Biochemist: The target is an Lrp/AsnC ligand binding domain-containing protein from Nitrososphaerota: MNKAFVLLNVKSGYEDSIKDALKKIRGVTISHAIYGKYDFMITMESSTQDELKIDIFALRKMTGVTSTLSMIVIE

The starting nanobody, numbered sequentially, is: QVQLVESGGGLVQAGGSLRLSCAASGSISDFFYVGWYRQAPGKQRELVAVILTTGDTLYADSVEGRSTISSDNAKNTVYLQLSSLKPEDTAVYYCNAYKRGSRYRGEAYNYWGQGTQVTVSS

In silico complex, binder last:
């Protein structure tokens, strides 16, 4: 199983739409709205590295996402 | 139920070009992404390219600069243009489409075509 943690920042006013969109993405297993430098913390899982790569790419391209930081799990 | 039909494969000389087509039985604007994978004999299937419903594209390193993925929503077709073909590009190329399902059912709809053979001779 391929896993990643992704931190997201979102443009003001997009918090609810991003929260809803995250519920619908295949690889998103857990999402949290957080306080601090980032707005959301996401746990992702996929059966292949290619699927994980696509899913992270899709997160970055969601309307309202301004930045992402991805941390790929190596174990 | 969606069907994907690949076409455009064949035998081509190294350095040549091919355009692969993936025709969908439903609207391709309904998919979160459509992509191309390939599998050579004895190797794992690997991503080649994907196009998101937003139009954003992602390419595998092995084909970066030598491939272009595009969509024609009116024809419900996704194209993969391959150029500067090499013998290592020889594989069966598969179209893949992902449609979002209901999160309350835990469903994700992945559709695969039957594949089209690309053979690149030296």
């Amino acid at each position: 199983m391929n896993k990643a943690f992704v931190l997201l920042n979102v443009k003001s006013g997009y918090e609810d739409s991003i929260k809803d969109a995250l519920k619908k993405i295949r690889g998103v297993t857990i999402s949290h709205a957080i306080y601090g430098k980032y707005d959301f913390m996401i746990t992702m899982e996929s059966s292949t590295q290619d699927e994980l790569k696509i899913d992270i790419f899709a997160l970055r391209k969601m309307t309202g996402v301004t930045s992402t930081l991805s941390m790929i799990v190596i174990e | 139920q969606v069907q994907l039909v690949e076409s455009g494969g064949g035998l081509v000389q190294a350095g040549g070009s091919l355009r692969l087509s993936c025709a969908a039985s439903g609207s391709i604007s309904d998919f979160f992404y459509v992509g191309w994978y390939r599998q050579a004999p004895g190797k794992q299937r690997e991503l080649v390219a994907v196009i998101l419903t937003t139009g954003d594209t992602l390419y595998a390193d092995s084909v970066e600069g030598r491939s272009t993925i595009s969509s024609d929503n009116a024809k419900n077709t996704v194209y993969l243009q391959l150029s500067s073909l090499k013998p290592e590009d020889t594989a069966v190329y598969y179209c893949n489409a992902y449609k979002r399902g209901s999160r309350y059912r835990g469903e994700a709809y992945n559709y695969w075509g039957q594949g089209t053979q690309v053979t690149v001779s030296s």

Structural biologist: None of these binders has been made or assayed, so the structures and binding effects are all predictions.

Biochemist: The first mutant combines D56V and N110I. In CDR2, D56 lies against target F57 and forms a salt bridge with K61; in CDR3, N110 grazes target R26. What happens?

Structural biologist: It ranks far worse, with no reliable binding position. Valine cannot pair with a lysine's charge, which may matter, but either replacement could be responsible.

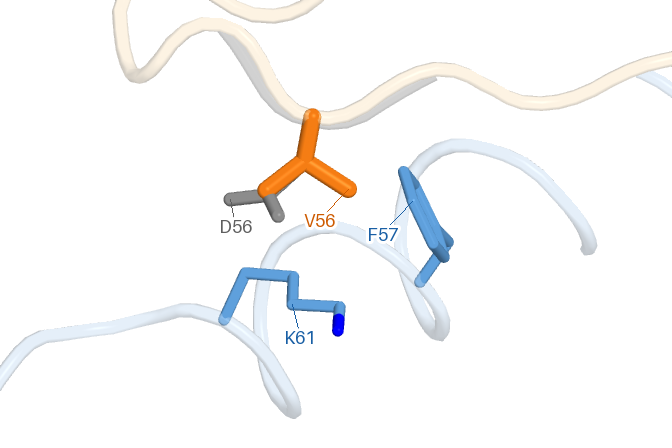
D56V is overlaid on the earlier pose near target F57 and K61, with the old side chain gray, the new one orange and target residues blue. Dashes in these pictures mark polar contacts in a single prediction; only those that persist from model to model count as bonds in the text.

Biochemist: What about V50W with L52F? Both are in CDR2, where V50 touches target I54 and L52 rests on target F57, A58 and K61.

Structural biologist: The calculation strongly disfavors the pair and cannot place the nanobody with confidence. Two larger rings may be too much bulk against this target helix.

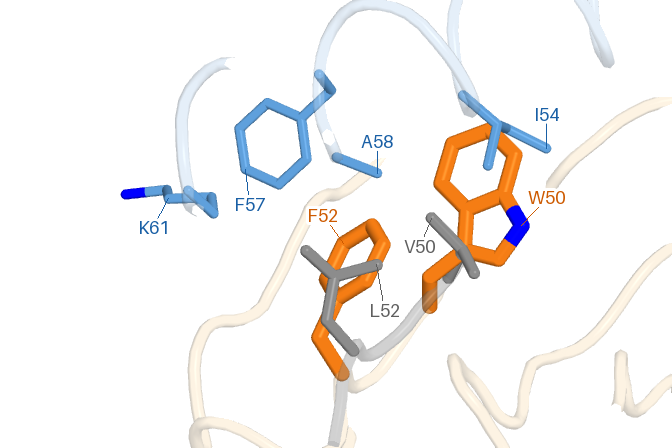
V50W and L52F are shown with target I54, F57, A58 and K61.

Biochemist: Next come D56L, at the contact with target F57 and K61, and Y98I, where a CDR3 tyrosine leans on target R26.

Structural biologist: That is predicted to be very damaging, and the pose becomes uncertain. A charge and an aromatic ring disappear together, so their costs can't be separated.

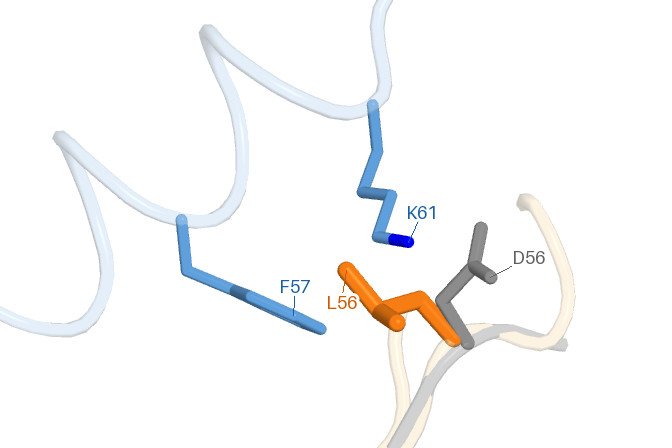
D56L is overlaid on the earlier pose beside target F57 and K61.

Biochemist: And L58I with N110S? The binder's L58, in CDR2, nestles against target K53, I54 and F57, while N110 only skims R26.

Structural biologist: This mutant ranks much worse, without a dependable pose. Isoleucine branches nearer the backbone than leucine and might fit differently, although the serine could contribute too.

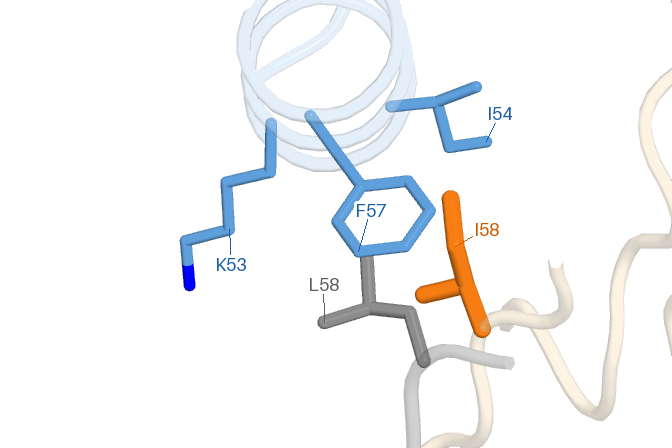
L58I appears with target K53, I54 and F57.

Biochemist: Y33, in CDR1, hydrogen-bonds to target R26 and packs against it and I54. Suppose Y33I accompanies L52F, at the contact with target F57, A58 and K61?

Structural biologist: The pair is heavily disfavored, and no trustworthy complex emerges. Isoleucine can't supply tyrosine's hydrogen bond, and phenylalanine may crowd the helix.

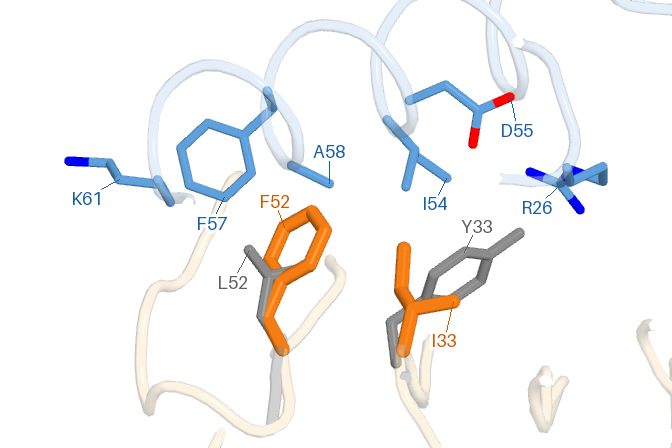
Y33I and L52F are overlaid on the earlier pose near target R26, I54, F57 and K61.

Biochemist: How about Y33F with L58G? Those residues meet target R26 and I54, and target K53, I54 and F57, respectively.

Structural biologist: It ranks worse, again with an uncertain placement. Phenylalanine lacks the hydrogen-bonding hydroxyl and glycine has no side chain to pack, so both are plausible causes.

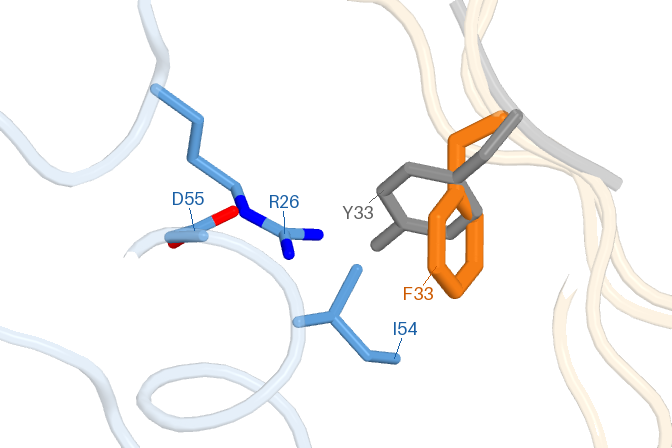
Y33F is overlaid on the earlier pose with target R26, I54 and D55.

Biochemist: What does L52K do alone, replacing the leucine on target F57, A58 and K61?

Structural biologist: It is predicted to be severely damaging, leaving no convincing pose, and here the effect belongs to one replacement. Lysine probably suits this site poorly because it brings positive charge onto a hydrophobic patch beside another lysine.

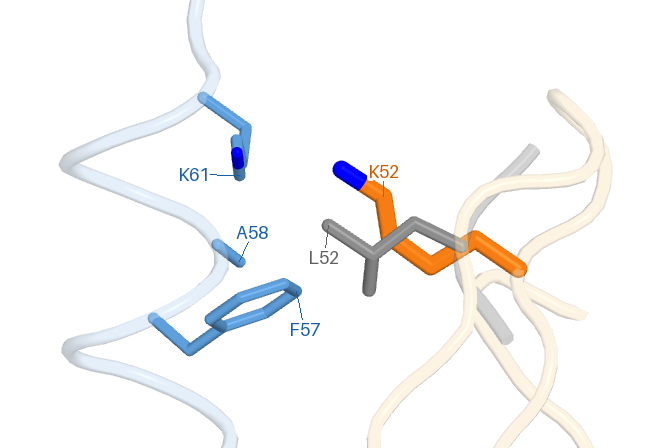
L52K is shown with target F57, A58 and K61.

Biochemist: Take Y33R with D56E. The tyrosine contacts target R26 and I54, and the aspartate contacts F57 and K61.

Structural biologist: The calculation disfavors it strongly and finds no secure arrangement. Arginine could be repelled by target R26, while glutamate keeps aspartate's charge but may reach too far.

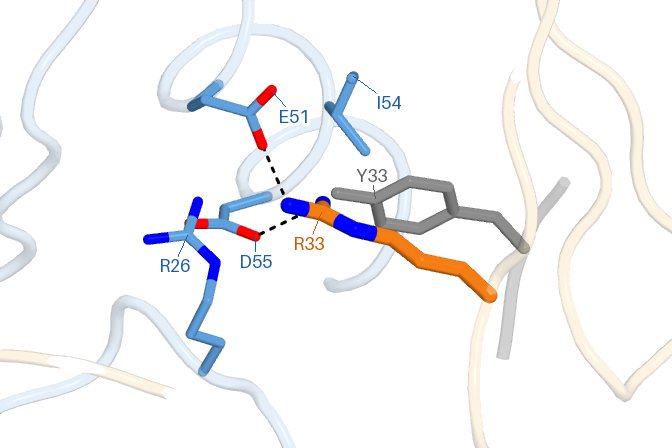
Y33R is shown with target R26, E51, I54 and D55.

Biochemist: And Y33W plus L52M, changing the contacts with target R26 and I54 and with target F57, A58 and K61?

Structural biologist: It ranks far worse, and its pose is unreliable. The side chains remain aromatic and hydrophobic, respectively, which suggests that at least one site also needs a particular shape or hydrogen bond.

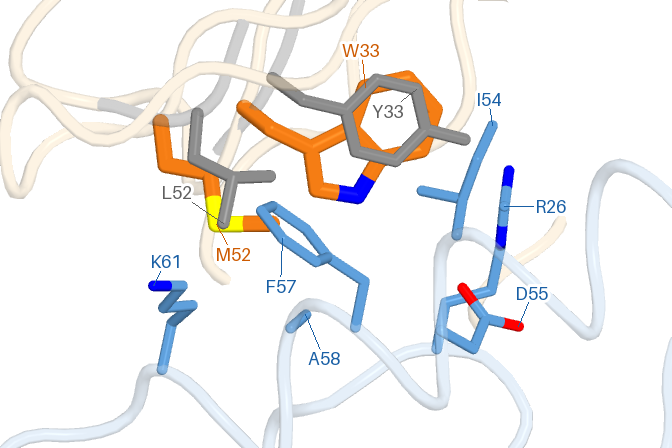
Y33W and L52M appear with target R26, I54, F57, A58 and K61.

Biochemist: In CDR3, Y98 packs against target R26, while R103 has no lasting target contact. What comes of Y98F with R103E?

Structural biologist: This is favored by the calculation and becomes the reference. F98 keeps the ring against R26, E103 brushes target K23, and the binder's Y104 now packs against K23. Swapping positive charge for negative may suit this lysine-rich surface, though neither replacement is isolated.

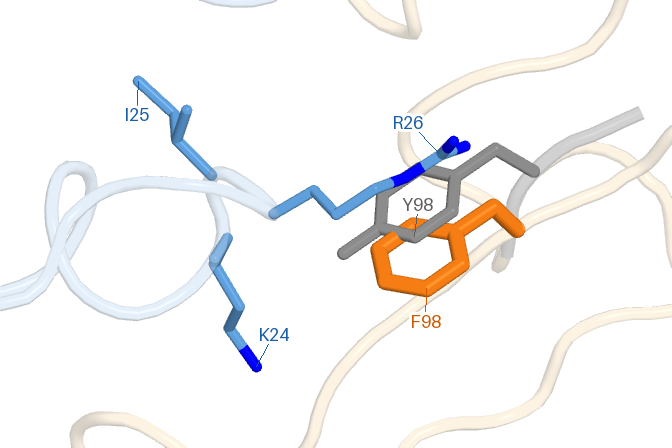
Y98F is shown with target K24, I25 and R26.

Biochemist: On that reference, what about G101I? This CDR3 glycine lightly touches target K23 and K24.

Structural biologist: It ranks worse. Isoleucine makes no persistent contact with the target, so it adds hydrophobic bulk without useful packing. It might also constrain the loop.

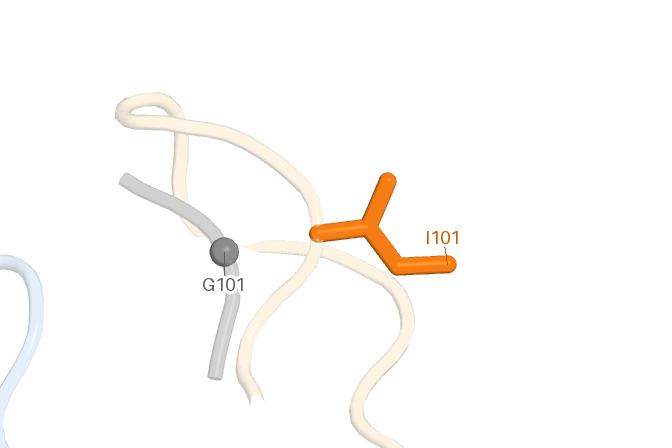
G101I is shown with the old binder overlaid on the new pose and no target residue close enough to draw.

Biochemist: Now Y33L with F98Y. In the reference, Y33 packs against target R26 and I54 and hydrogen-bonds to D55 and the R26 backbone; F98 also lies against R26.

Structural biologist: The pair is predicted to be highly damaging, with no credible pose. The starting design accommodates Y98, so I suspect the loss of Y33's ring and hydroxyl, but that is an inference.

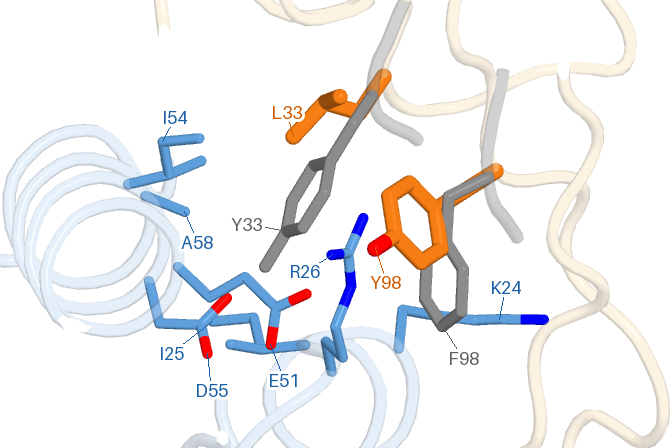
Y33L and F98Y are overlaid on the earlier pose near target R26, I54 and D55.

Biochemist: What if F98V alone replaces the ring on target R26?

Structural biologist: The calculation disfavors it. Valine hardly reaches R26, although the binder's A108 now packs there. A broad aromatic face probably supports arginine's long side chain better than a short, branched group does.

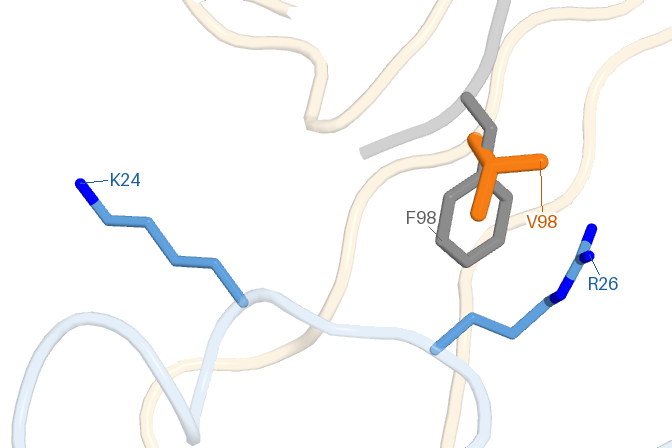
F98V appears with target K24 and R26.

Biochemist: And L58Q, at the leucine touching target K53, I54 and F57?

Structural biologist: That ranks far worse by itself, and the placement becomes doubtful. Glutamine's polar amide is probably a poor match for a hydrophobic surface that leucine's shape fits well.

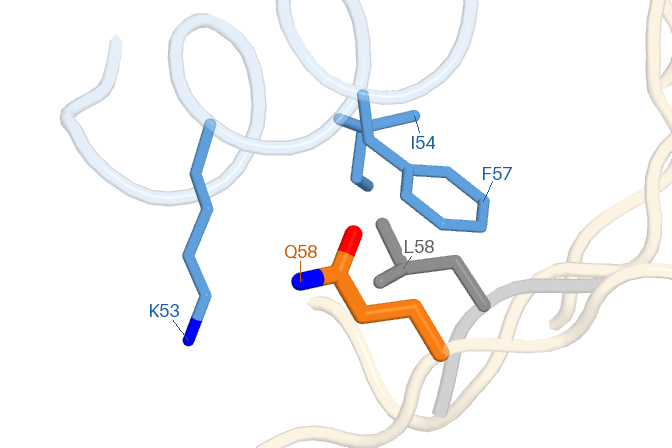
L58Q is shown with target K53, I54 and F57.

Biochemist: Consider R100K with N110D in CDR3. In the reference, R100 hydrogen-bonds to the backbone of target R26, and N110 has no consistent contact.

Structural biologist: This is predicted to be advantageous, and it becomes the reference. K100 hydrogen-bonds to the target's K23 backbone and packs along K24, I25 and R26. D110 forms a salt bridge with R26, despite lying near the like-charged target E51, and the binder's Y104 gains contact with target T29. Better packing and charge pairing could both contribute.

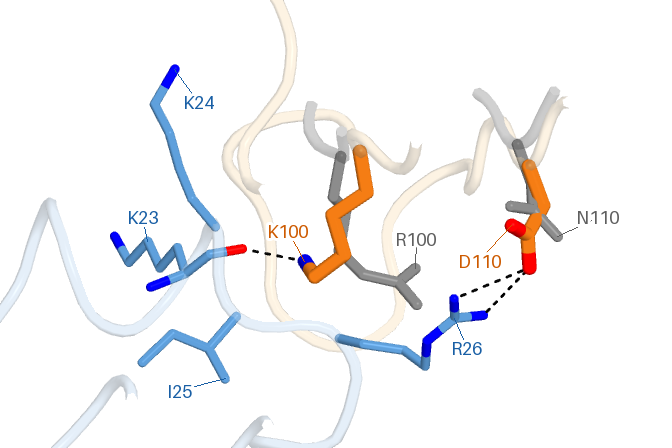
R100K and N110D appear with target K23, K24, I25 and R26.

Biochemist: What about G101D, where the glycine now just grazes target K23?

Structural biologist: It ranks better and is carried forward as the reference. Aspartate also only grazes K23, so direct contacts don't explain the gain. Longer-range attraction to the target's lysines is possible, and isoleucine offers none.

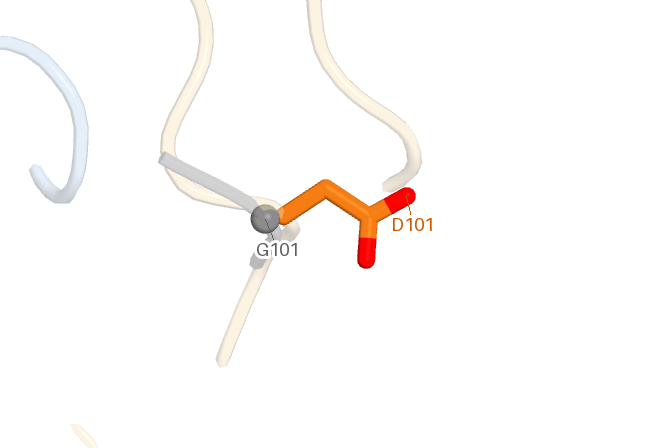
G101D is shown with no target residue close enough to draw.

Biochemist: Then D56T with L58I? D56 now packs against target F57 and K61 without the salt bridge, and L58 still meets K53, I54 and F57.

Structural biologist: The mutant is strongly disfavored and has no well-defined pose. Both new residues branch near the backbone, which may disturb CDR2's fit. L58I appears in two poorly ranked mutants, but never alone.

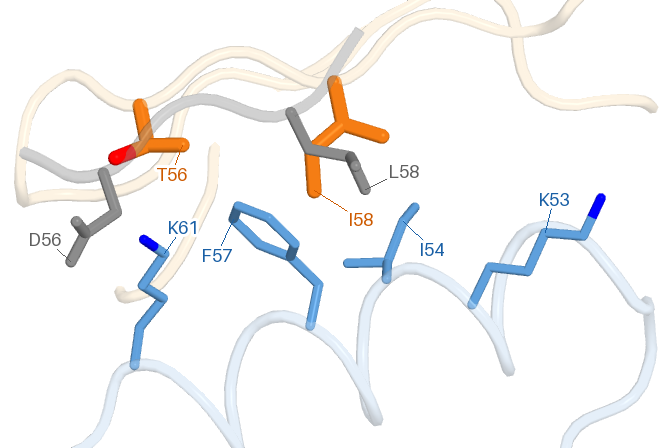
D56T and L58I are shown with target K53, I54, F57 and K61.

Biochemist: And V50Q with D101N? Here V50 makes only slight contact with target I54, as D101 does with K23.

Structural biologist: It ranks much worse. Q50 packs against I54 and the binder's Y33 against R26, while N101 has no stable contact. Placing an amide against a hydrophobic residue or losing the negative charge could outweigh the added packing.

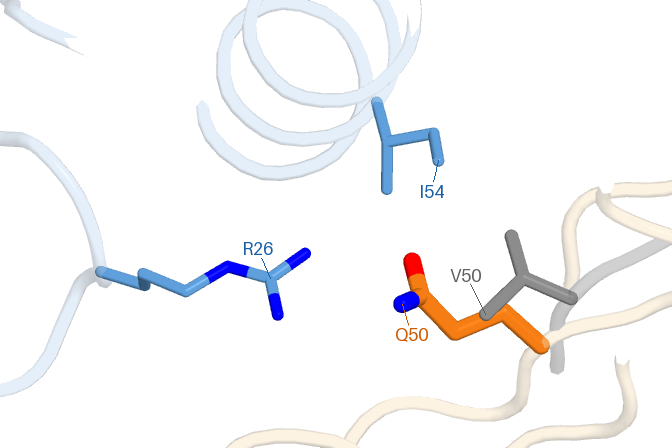
V50Q appears with target R26 and I54.

Biochemist: Which design is best overall?

Structural biologist: The one carrying Y98F, R100K, G101D, R103E and N110D, all in CDR3. It ranks far better than the start and has a confidently predicted interface: QVQLVESGGGLVQAGGSLRLSCAASGSISDFFYVGWYRQAPGKQRELVAVILTTGDTLYADSVEGRSTISSDNAKNTVYLQLSSLKPEDTAVYYCNAFKKDSEYRGEAYDYWGQGTQVTVSS

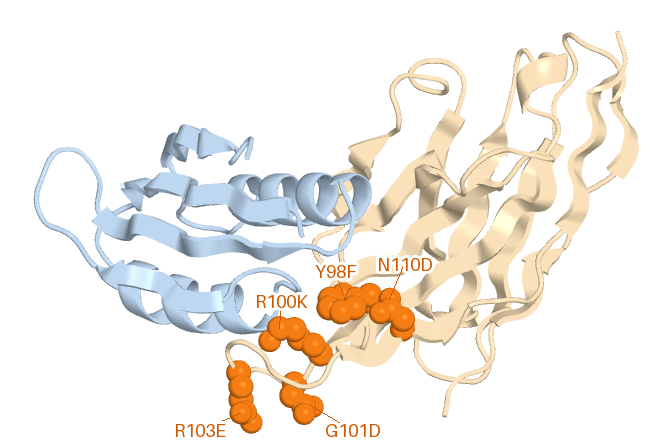
The whole final complex shows the target in pale blue, the binder in pale orange and the changed side chains as orange spheres.

Biochemist: So what does this target want from a binder?

Structural biologist: Against the target helix bearing I54, F57 and A58, the predictions favor the original hydrophobic side chains: leucines at binder positions 52 and 58, supported by F32 and framework L47, whose backbone hydrogen-bonds to target D50. They also favor keeping V50, D56 and the hydrogen-bonding Y33, although those are only ever changed in pairs.

Around target R26, the preferred combination is an aromatic ring at binder position 98, lysine at 100 reaching the target's K23 backbone, and aspartate at 110 for a salt bridge. Acidic residues at 101 and 103 accompany better rankings despite little direct contact. Farther along the binder's loop, S102 touches target K24, Y104 packs against L22, K23, V28 and T29 and hydrogen-bonds to S31, and R105 pairs with E45, though these three are never varied.

The clearest things to avoid, according to the predictions, are lysine at binder position 52, glutamine at 58, valine at 98 and isoleucine at 101. Overall, they favor preserving the close fit of CDR1 and CDR2 while tuning CDR3's packing and charge to the target's basic surface.